Mutating an antibody against a streptococcal acetyltransferase

The target is a putative GNAT-family acetyltransferase from Streptococcus, possibly a single domain of it: MLYREIQDSDIERLEELYQKEKWTSFKSHMIQSLKDKSHWVIAEEDGNICGFARYITDGVLTVYLCELIVATDFRQQGIGRSLIQEIFSRHVGLRIDLASFNDDFYDRLSFRKIGSAYRNYGERNTDS

The starting antibody Fv, numbered sequentially along each chain, is: VH: QVQLVQSGAEVKKPGASVKVSCKASGYNVTTLIIHWVRQAPGQGLEYMGWITIHYGKTNYAQKFQGRVTMTRDTSISTVYMEVRRLRSDDTAVYYCATLLFDFDVWGQGTLVTVSS VL: DIVMTQSPSSLSASVGDRVTITCRASQNIEFALHWYQHEPGKAPKLLIYAADRLKGGVTSRFSGSGSGTDFTLTISTLQPEDFATYYCLQKIGLLLTFGGGTKVDIK

The predicted pose of the binder on its target:
Amino acid sequence: MLYREIQDSDIERLEELYQKEKWTSFKSHMIQSLKDKSHWVIAEEDGNICGFARYITDGVLTVYLCELIVATDFRQQGIGRSLIQEIFSRHVGLRIDLASFNDDFYDRLSFRKIGSAYRNYGERNTDS
Amino acid sequence: QVQLVQSGAEVKKPGASVKVSCKASGYNVTTLIIHWVRQAPGQGLEYMGWITIHYGKTNYAQKFQGRVTMTRDTSISTVYMEVRRLRSDDTAVYYCATLLFDFDVWGQGTLVTVSS
Amino acid sequence: DIVMTQSPSSLSASVGDRVTITCRASQNIEFALHWYQHEPGKAPKLLIYAADRLKGGVTSRFSGSGSGTDFTLTISTLQPEDFATYYCLQKIGLLLTFGGGTKVDIK
Repeated sequence: MLYREIQDSDIERLEELYQKEKWTSFKSHMIQSLKDKSHWVIAEEDGNICGFARYITDGVLTVYLCELIVATDFRQQGIGRSLIQEIFSRHVGLRIDLASFNDDFYDRLSFRKIGSAYRNYGERNTDS
Repeated sequence: QVQLVQSGAEVKKPGASVKVSCKASGYNVTTLIIHWVRQAPGQGLEYMGWITIHYGKTNYAQKFQGRVTMTRDTSISTVYMEVRRLRSDDTAVYYCATLLFDFDVWGQGTLVTVSS
Repeated sequence: DIVMTQSPSSLSASVGDRVTITCRASQNIEFALHWYQHEPGKAPKLLIYAADRLKGGVTSRFSGSGSGTDFTLTISTLQPEDFATYYCLQKIGLLLTFGGGTKVDIK
């Protein structure tokens, strides 16, 4: 299992993984726009993307984990934990914060609930 | 399953150096952060520092700054911890470990004896 | 460095006793406090992580509590296999630090 940076050739497969999780706003053009504005860890084996994480960070205190997805066929193999470990090894000493829509998933990754998450929207982007 | 296997016991004279190896084997070991901990006879556990396998980043506890060097060989998933200018009070069992949350795997320990 | 002050340094107890060990951090470490059991000749064994979470496979006689700077490990009903030395470990800092240890001896 290789843990690496995102490449342009990944984008179509990443869209498939997002769609399978019902995150339908993550079309290829959105992923391309996010590619250089956030940080990615791609888990790959034999040319297959097995999972990934996208995060943002200030480089000083906080990593905010935006999405962590493990492909269905590769679950229960510790890939989610390894994606987290790779982020920590890139950013030793920083904490990882996230908003959970699946508490059981993050509980299995040893995260602790520390509060509530809130979301609101700015103005609509008409050129997306 | 992840395992950490350390090199064997060593006997050294004061002023010498010792280099202890820790080989990680198992699934996804390249993402590990390896911590080093020692215990001298009759003493508590003492934290020494860490190294990342993937990136080779290191940090050392203040007591060991300037005397300890950690390196790694990513191709064999092995980290090395070297203590220079050994003193008799460096006699200890040295452990490597991964210590992320509940993911807790320890090497078997390496006895280093420093005697004249 | 974050200093961890563990108390008591040793205690004597009988099988069946309730044992309480405390650990104080020199600064706020939130919930990043972990408890280890250590027996001579073996690697340390994780009991409690993140202040109050029981490690899988560890007996429920062990429990942890606290947050911020003051933490407690409790053994509800001491068993013969529990006579060991116990350490707290903080994992919030860039470098980790152990408490001084608490040796639990048979009375």

All structures and binding effects here are computed, and none has been tested by experiment.

The first mutant has tyrosine in place of heavy Ile33 and asparagine in place of light Asp52. Predicted affinity: sharply down. In the parent sequence, Ile33 in CDR-H1 rests against target Phe88 and Ser89, while Asp52 in CDR-L2 forms a salt bridge with target Arg112. Neutral asparagine gives up that charge pairing, and tyrosine adds bulk. The mutant yields no reliable pose, so either mutation could be responsible.

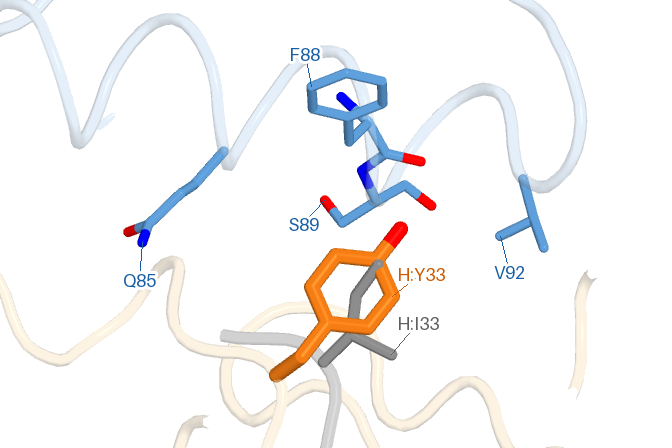
Tyrosine in place of heavy Ile33 near target Phe88 and Ser89, with the old side chain gray, the new one orange and target residues blue. Dashes in these pictures mark polar contacts in a single prediction; the text counts only contacts that most of the models share.

With glutamine in place of heavy Thr31 and isoleucine in place of light Leu94, predicted affinity holds about steady. The longer glutamine trades threonine's hydrogen bond with target Gln85 for bonds to target Glu86 and the Ser82 backbone. In CDR-L3, isoleucine only grazes target Val92, where leucine sat snugly. Gains and losses seem to cancel, and the parent sequence stays.

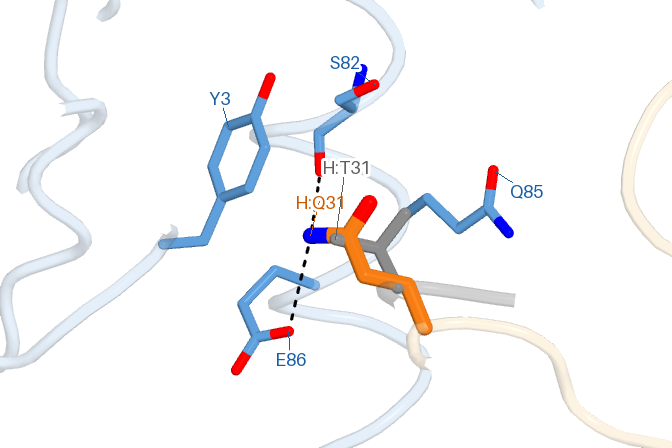
Glutamine in place of heavy Thr31, with target Tyr3, Ser82, Gln85 and Glu86.

In the mutant with phenylalanine in place of heavy Leu100 and asparagine in place of light Leu94, the modeled hold on the target is stronger. Leu100 in CDR-H3 lay against target Gln85 and Phe88. The new ring settles on Phe88, an aromatic partner, while neighboring heavy Phe101 lets go of it. Asn94 replaces a greasy contact with a hydrogen bond to the backbone of target Val92. Either could explain the gain, and both enter the parent sequence.

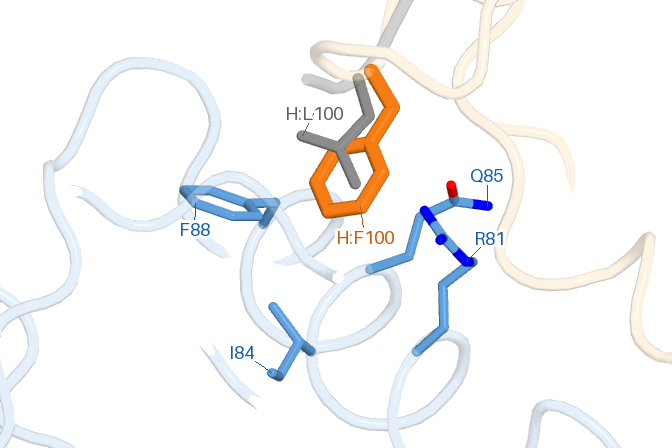
Phenylalanine in place of heavy Leu100, with target Arg81, Ile84, Gln85 and Phe88.

There is reason to expect that arginine in place of light Tyr49, with alanine in place of light Ile92, makes binding weaker. Tyr49 is a framework residue that leans on target Ser110, and arginine hydrogen-bonds to that serine instead. Light position 92 hardly reaches target Gly93 with either side chain. The new bond may not repay the lost ring, particularly as it brings positive charge toward an arginine-rich surface.

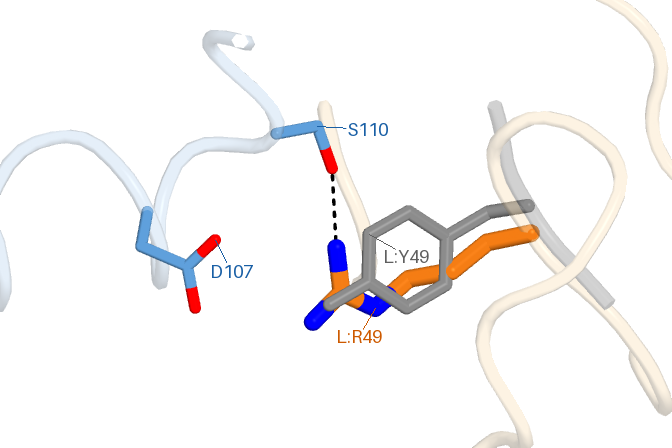
Arginine in place of light Tyr49, with target Asp107 and Ser110.

Next come aspartate in place of heavy Leu32 and leucine in place of heavy Ile33. Predicted affinity: far lower. Leu32 only brushes target Gln85 in the parent sequence, and Ile33 sits against target Ser89. No dependable pose emerges for the mutant. If Leu32 helps support CDR-H1, a charge there could unsettle the loop, though the change of branching at 33 may also matter.

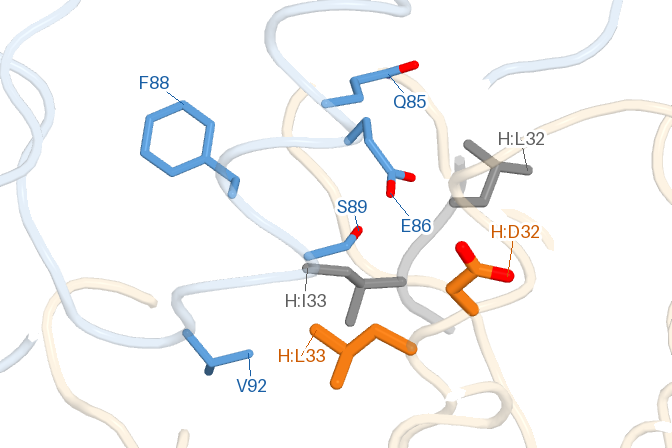
Aspartate in place of heavy Leu32 and leucine in place of heavy Ile33, near target Gln85, Phe88 and Ser89.

Putting isoleucine in place of light Asp52 and arginine in place of light Asn94 makes predicted affinity fall steeply. The mutations remove the acid that pairs with target Arg112 and the amide that bonds to the target Val92 backbone, and the complex can no longer be modeled with confidence. Both replacements of Asp52 have now gone this way, which points to its salt bridge, although neither was made alone.

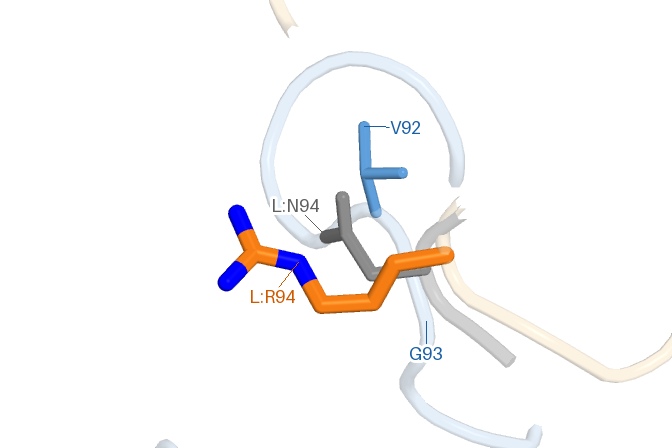
Arginine in place of light Asn94, with target Val92 and Gly93.

In the mutant with lysine in place of heavy Thr31 and isoleucine in place of heavy Phe101, the computed hold is much weaker. The parent's Thr31 nestles among target Tyr3, Ser82, Gln85 and Glu86 and hydrogen-bonds to Gln85, while Phe101 covers target Ser110. The mutant finds no convincing pose. Glutamine was tolerated at 31, so length alone seems an unlikely cause, leaving lysine's charge or the missing ring as suspects.

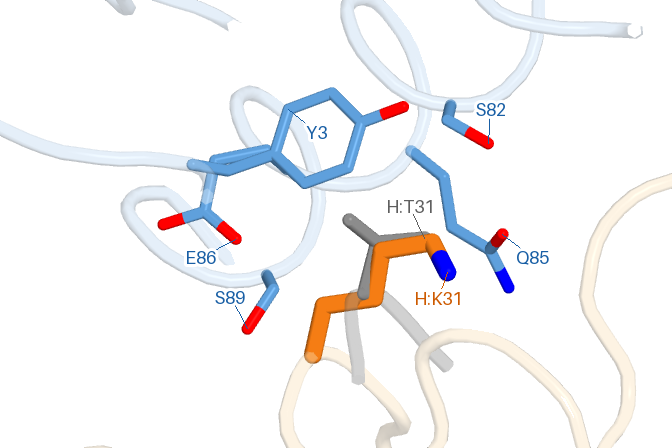
Lysine in place of heavy Thr31, with target Tyr3, Ser82, Gln85 and Glu86.

Tyrosine in place of heavy Asn28, together with asparagine in place of heavy Phe101, is expected to weaken binding. Asn28 in CDR-H1 hydrogen-bonds to target Tyr3 and Ser82. Tyrosine spreads farther, onto target Met1, Gln77, Gly78 and Ile79, but gives up those bonds. Asn101 still meets target Ser110, with a smaller, polar side chain. Broader contact at 28 apparently fails to make up for what is lost.

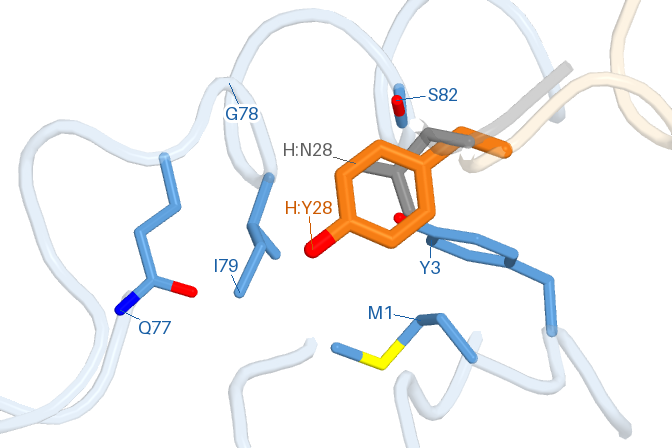
Tyrosine in place of heavy Asn28, with target Met1, Tyr3, Gln77 and Ser82.

Another mutant carries isoleucine in place of heavy Tyr55 and leucine in place of light Asn94. Predicted affinity: down by a wide margin. Tyr55 in CDR-H2 hydrogen-bonds to target Glu86 and Arg90 and also lies against target Ser89. Isoleucine merely touches Arg90. Leu94 returns to nonpolar contact with target Val92, as in the starting antibody. The size of the drop suggests that this charged patch needs a polar partner at 55.

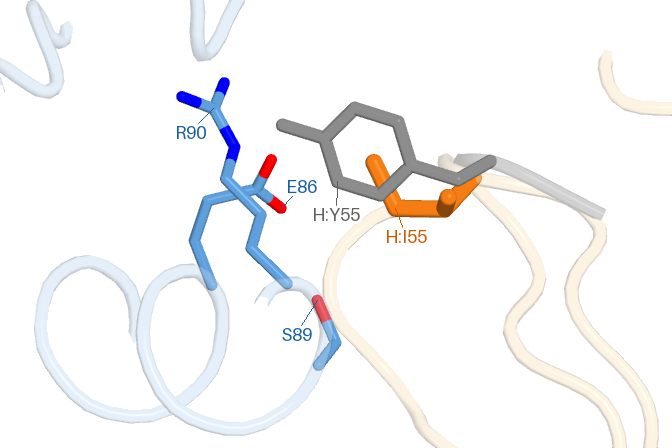
Isoleucine in place of heavy Tyr55, with target Glu86, Ser89 and Arg90.

With phenylalanine in place of heavy Ile33 and histidine in place of heavy Tyr55, predicted affinity stays roughly level. Phe33 reaches target Phe88 as well as Ser89, so a ring can fit here. His55 loses target Arg90 but keeps the hydrogen bond to Glu86, which may be the more important one. Heavy CDR-H1 picks up hydrogen bonds while light Asn94 loses its own, and the parent sequence is retained.

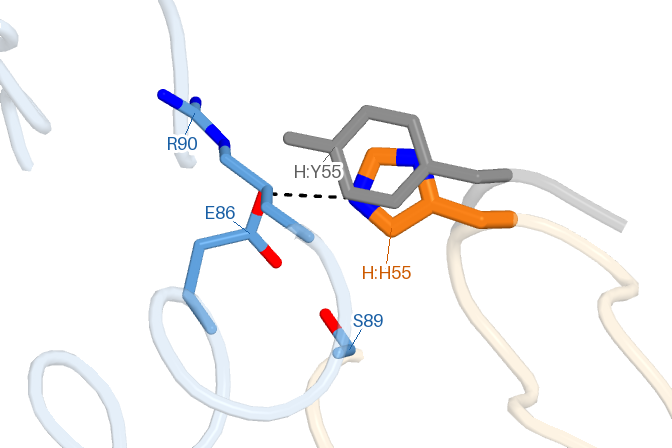
Histidine in place of heavy Tyr55, with target Glu86, Ser89 and Arg90.

In the mutant with methionine in place of heavy Thr52 and histidine in place of light Tyr49, the modeled grip is far weaker. Thr52 in CDR-H2 abuts target Ser89 in the parent sequence, and Tyr49 abuts target Ser110. Methionine may be too long for its spot, or histidine a poor substitute for the larger ring. Without a trustworthy pose, the contacts cannot settle it.

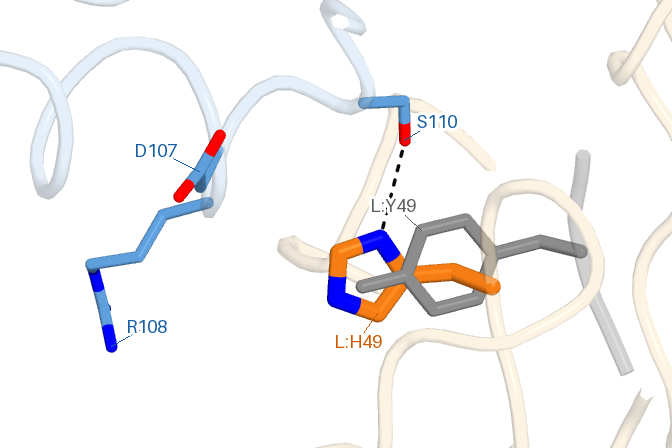
Histidine in place of light Tyr49, with target Asp107, Arg108 and Ser110.

There is reason to expect stronger binding with aspartate in place of heavy Asn28 and histidine in place of heavy Tyr55. Aspartate has nearly the shape of asparagine and preserves the hydrogen bonds to target Tyr3 and Ser82, whose hydroxyls should suit a charged acceptor. His55 bonds to target Glu86 and rests on Ser89 and Arg90, and heavy Ile33 now reaches target Val92. Histidine brought no net gain when paired with Phe33, which hints at aspartate without isolating it. Both mutations join the parent sequence.

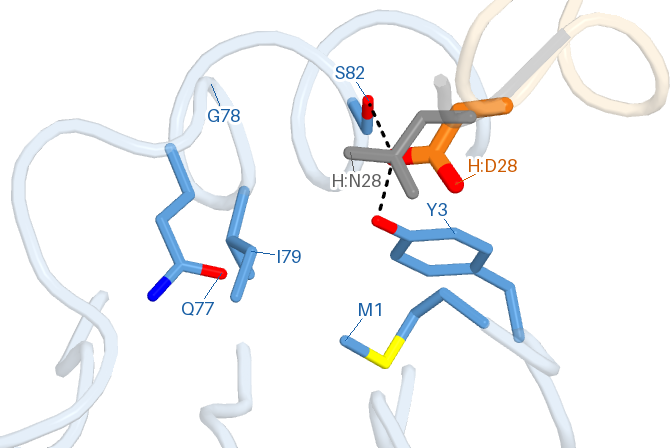
Aspartate in place of heavy Asn28, with target Tyr3, Gly78 and Ser82.

Serine in place of heavy Asp28 comes next, with isoleucine in place of light Asn94. Predicted affinity: down. The shorter serine keeps the hydrogen bond to target Tyr3 but no longer reaches Ser82. Isoleucine drops the bond to the target Val92 backbone and only skims Gly93. Heavy Tyr27 makes closer contact with the target, but that seems not to offset the lost polar links.

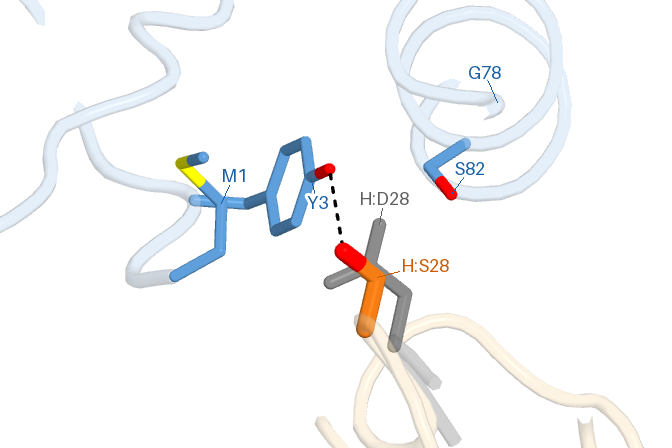
Serine in place of heavy Asp28, with target Tyr3 and Ser82.

When the antibody takes serine in place of heavy Tyr27 and tryptophan in place of heavy Phe101, its predicted affinity changes little. Tyr27 was only glancing off target Met1, Gln77 and Ile79, so serine's lack of lasting contact may cost little. Tryptophan covers target Ser110 as phenylalanine did, consistent with a preference for a ring at 101. Heavy Asp102 gains a salt bridge to target Arg81, yet the parent sequence stands.

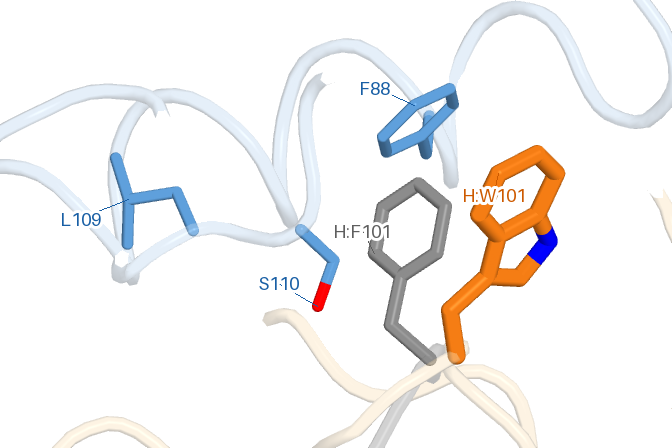
Tryptophan in place of heavy Phe101, with target Phe88, Leu109 and Ser110.

In the mutant with glutamate in place of heavy Asp28 and tyrosine in place of heavy Phe103, the predicted hold is weaker. Glutamate keeps the charge and the hydrogen bond to target Tyr3, and it reaches Met1, but it no longer bonds to Ser82. Either ring at 103 in CDR-H3 makes only faint contact with target Arg81. Reach therefore seems to matter at 28, with serine too short and glutamate too long.

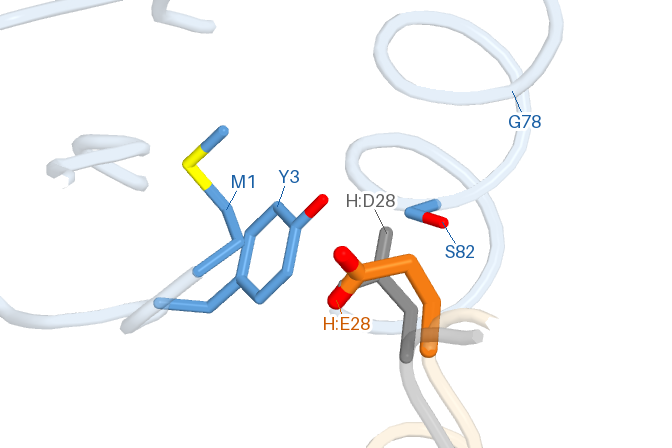
Glutamate in place of heavy Asp28, with target Met1, Tyr3 and Ser82.

Phenylalanine in place of heavy Tyr27, with proline in place of heavy Asp102, is expected to strengthen binding. Phe27 turns a glancing contact into a steady one with target Gly78. Proline gives up aspartate's hydrogen bond to target Ser110 and hardly touches the target, but its neighbors shift. Heavy Phe100 and Phe103 gain contact with target Leu109, and the heavy Phe101 backbone now bonds to Ser110 in place of its ring contact. Proline's rigidity may favor this arrangement of CDR-H3. Light Asn94 loses its hydrogen bond, but both mutations are carried forward.

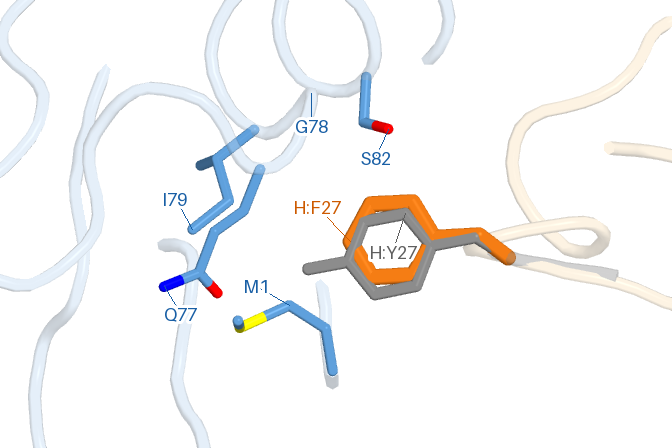
Phenylalanine in place of heavy Tyr27, with target Gln77, Gly78 and Ile79.

A further mutant has methionine in place of heavy Phe27 and leucine in place of heavy Phe100. Predicted affinity: lower. Methionine meets target Gln77 instead of Gly78. Phe100 by now spans target Arg81, Ile84, Gln85, Phe88 and Leu109, whereas leucine misses Ile84 and Leu109. The ring probably fills this largely hydrophobic hollow better, in line with the earlier gain when it arrived.

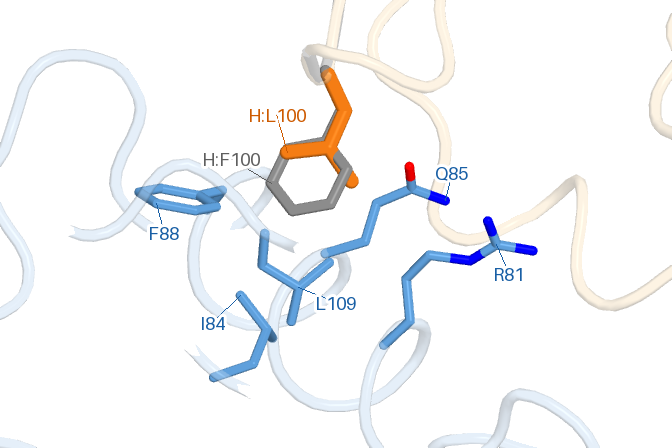
Leucine in place of heavy Phe100, with target Arg81, Ile84, Gln85, Phe88 and Leu109.

The best design carries heavy Phe27, Asp28, His55, Phe100 and Pro102, plus light Asn94. It has a confidently modeled interface and is predicted to bind far better than the starting antibody.

Its sequence is: VH: QVQLVQSGAEVKKPGASVKVSCKASGFDVTTLIIHWVRQAPGQGLEYMGWITIHHGKTNYAQKFQGRVTMTRDTSISTVYMEVRRLRSDDTAVYYCATLFFPFDVWGQGTLVTVSS VL: DIVMTQSPSSLSASVGDRVTITCRASQNIEFALHWYQHEPGKAPKLLIYAADRLKGGVTSRFSGSGSGTDFTLTISTLQPEDFATYYCLQKIGNLLTFGGGTKVDIK

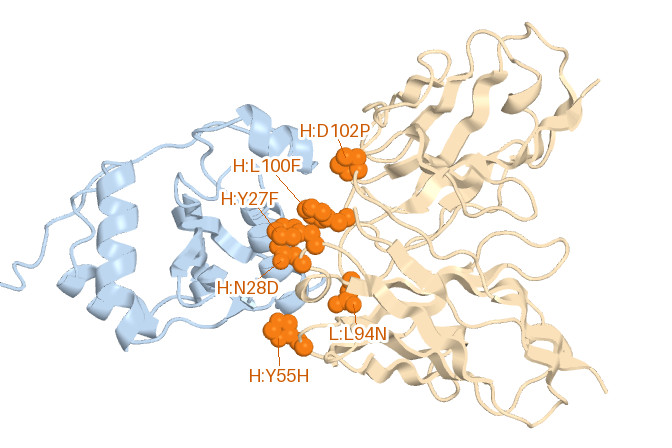
The whole final complex, with the target pale blue, the antibody pale orange and side chains that differ from the start as orange spheres.

Because the mutations came in pairs, the preferences at single positions are inferences. The predictions favor phenylalanine at heavy 100, against target Ile84, Phe88 and Leu109, supported by a ring at heavy 101 and proline at 102. Around it they favor well-fitted polar groups: aspartate at heavy 28 for target Tyr3 and Ser82, threonine or glutamine at heavy 31 near target Gln85 and Glu86, and histidine or tyrosine at heavy 55 for Glu86. In the light chain they favor Asp52 opposite target Arg112 and Tyr49 against target Ser110. The case for heavy Phe27 and light Asn94 is less clear.

The predictions argue against removing the charge at light 52, changing the reach of heavy 28, putting a purely hydrophobic side chain at heavy 55 or shrinking heavy 100. Every mutant that added lysine or arginine also fared worse in the models, plausibly because this face of the target is already rich in arginine.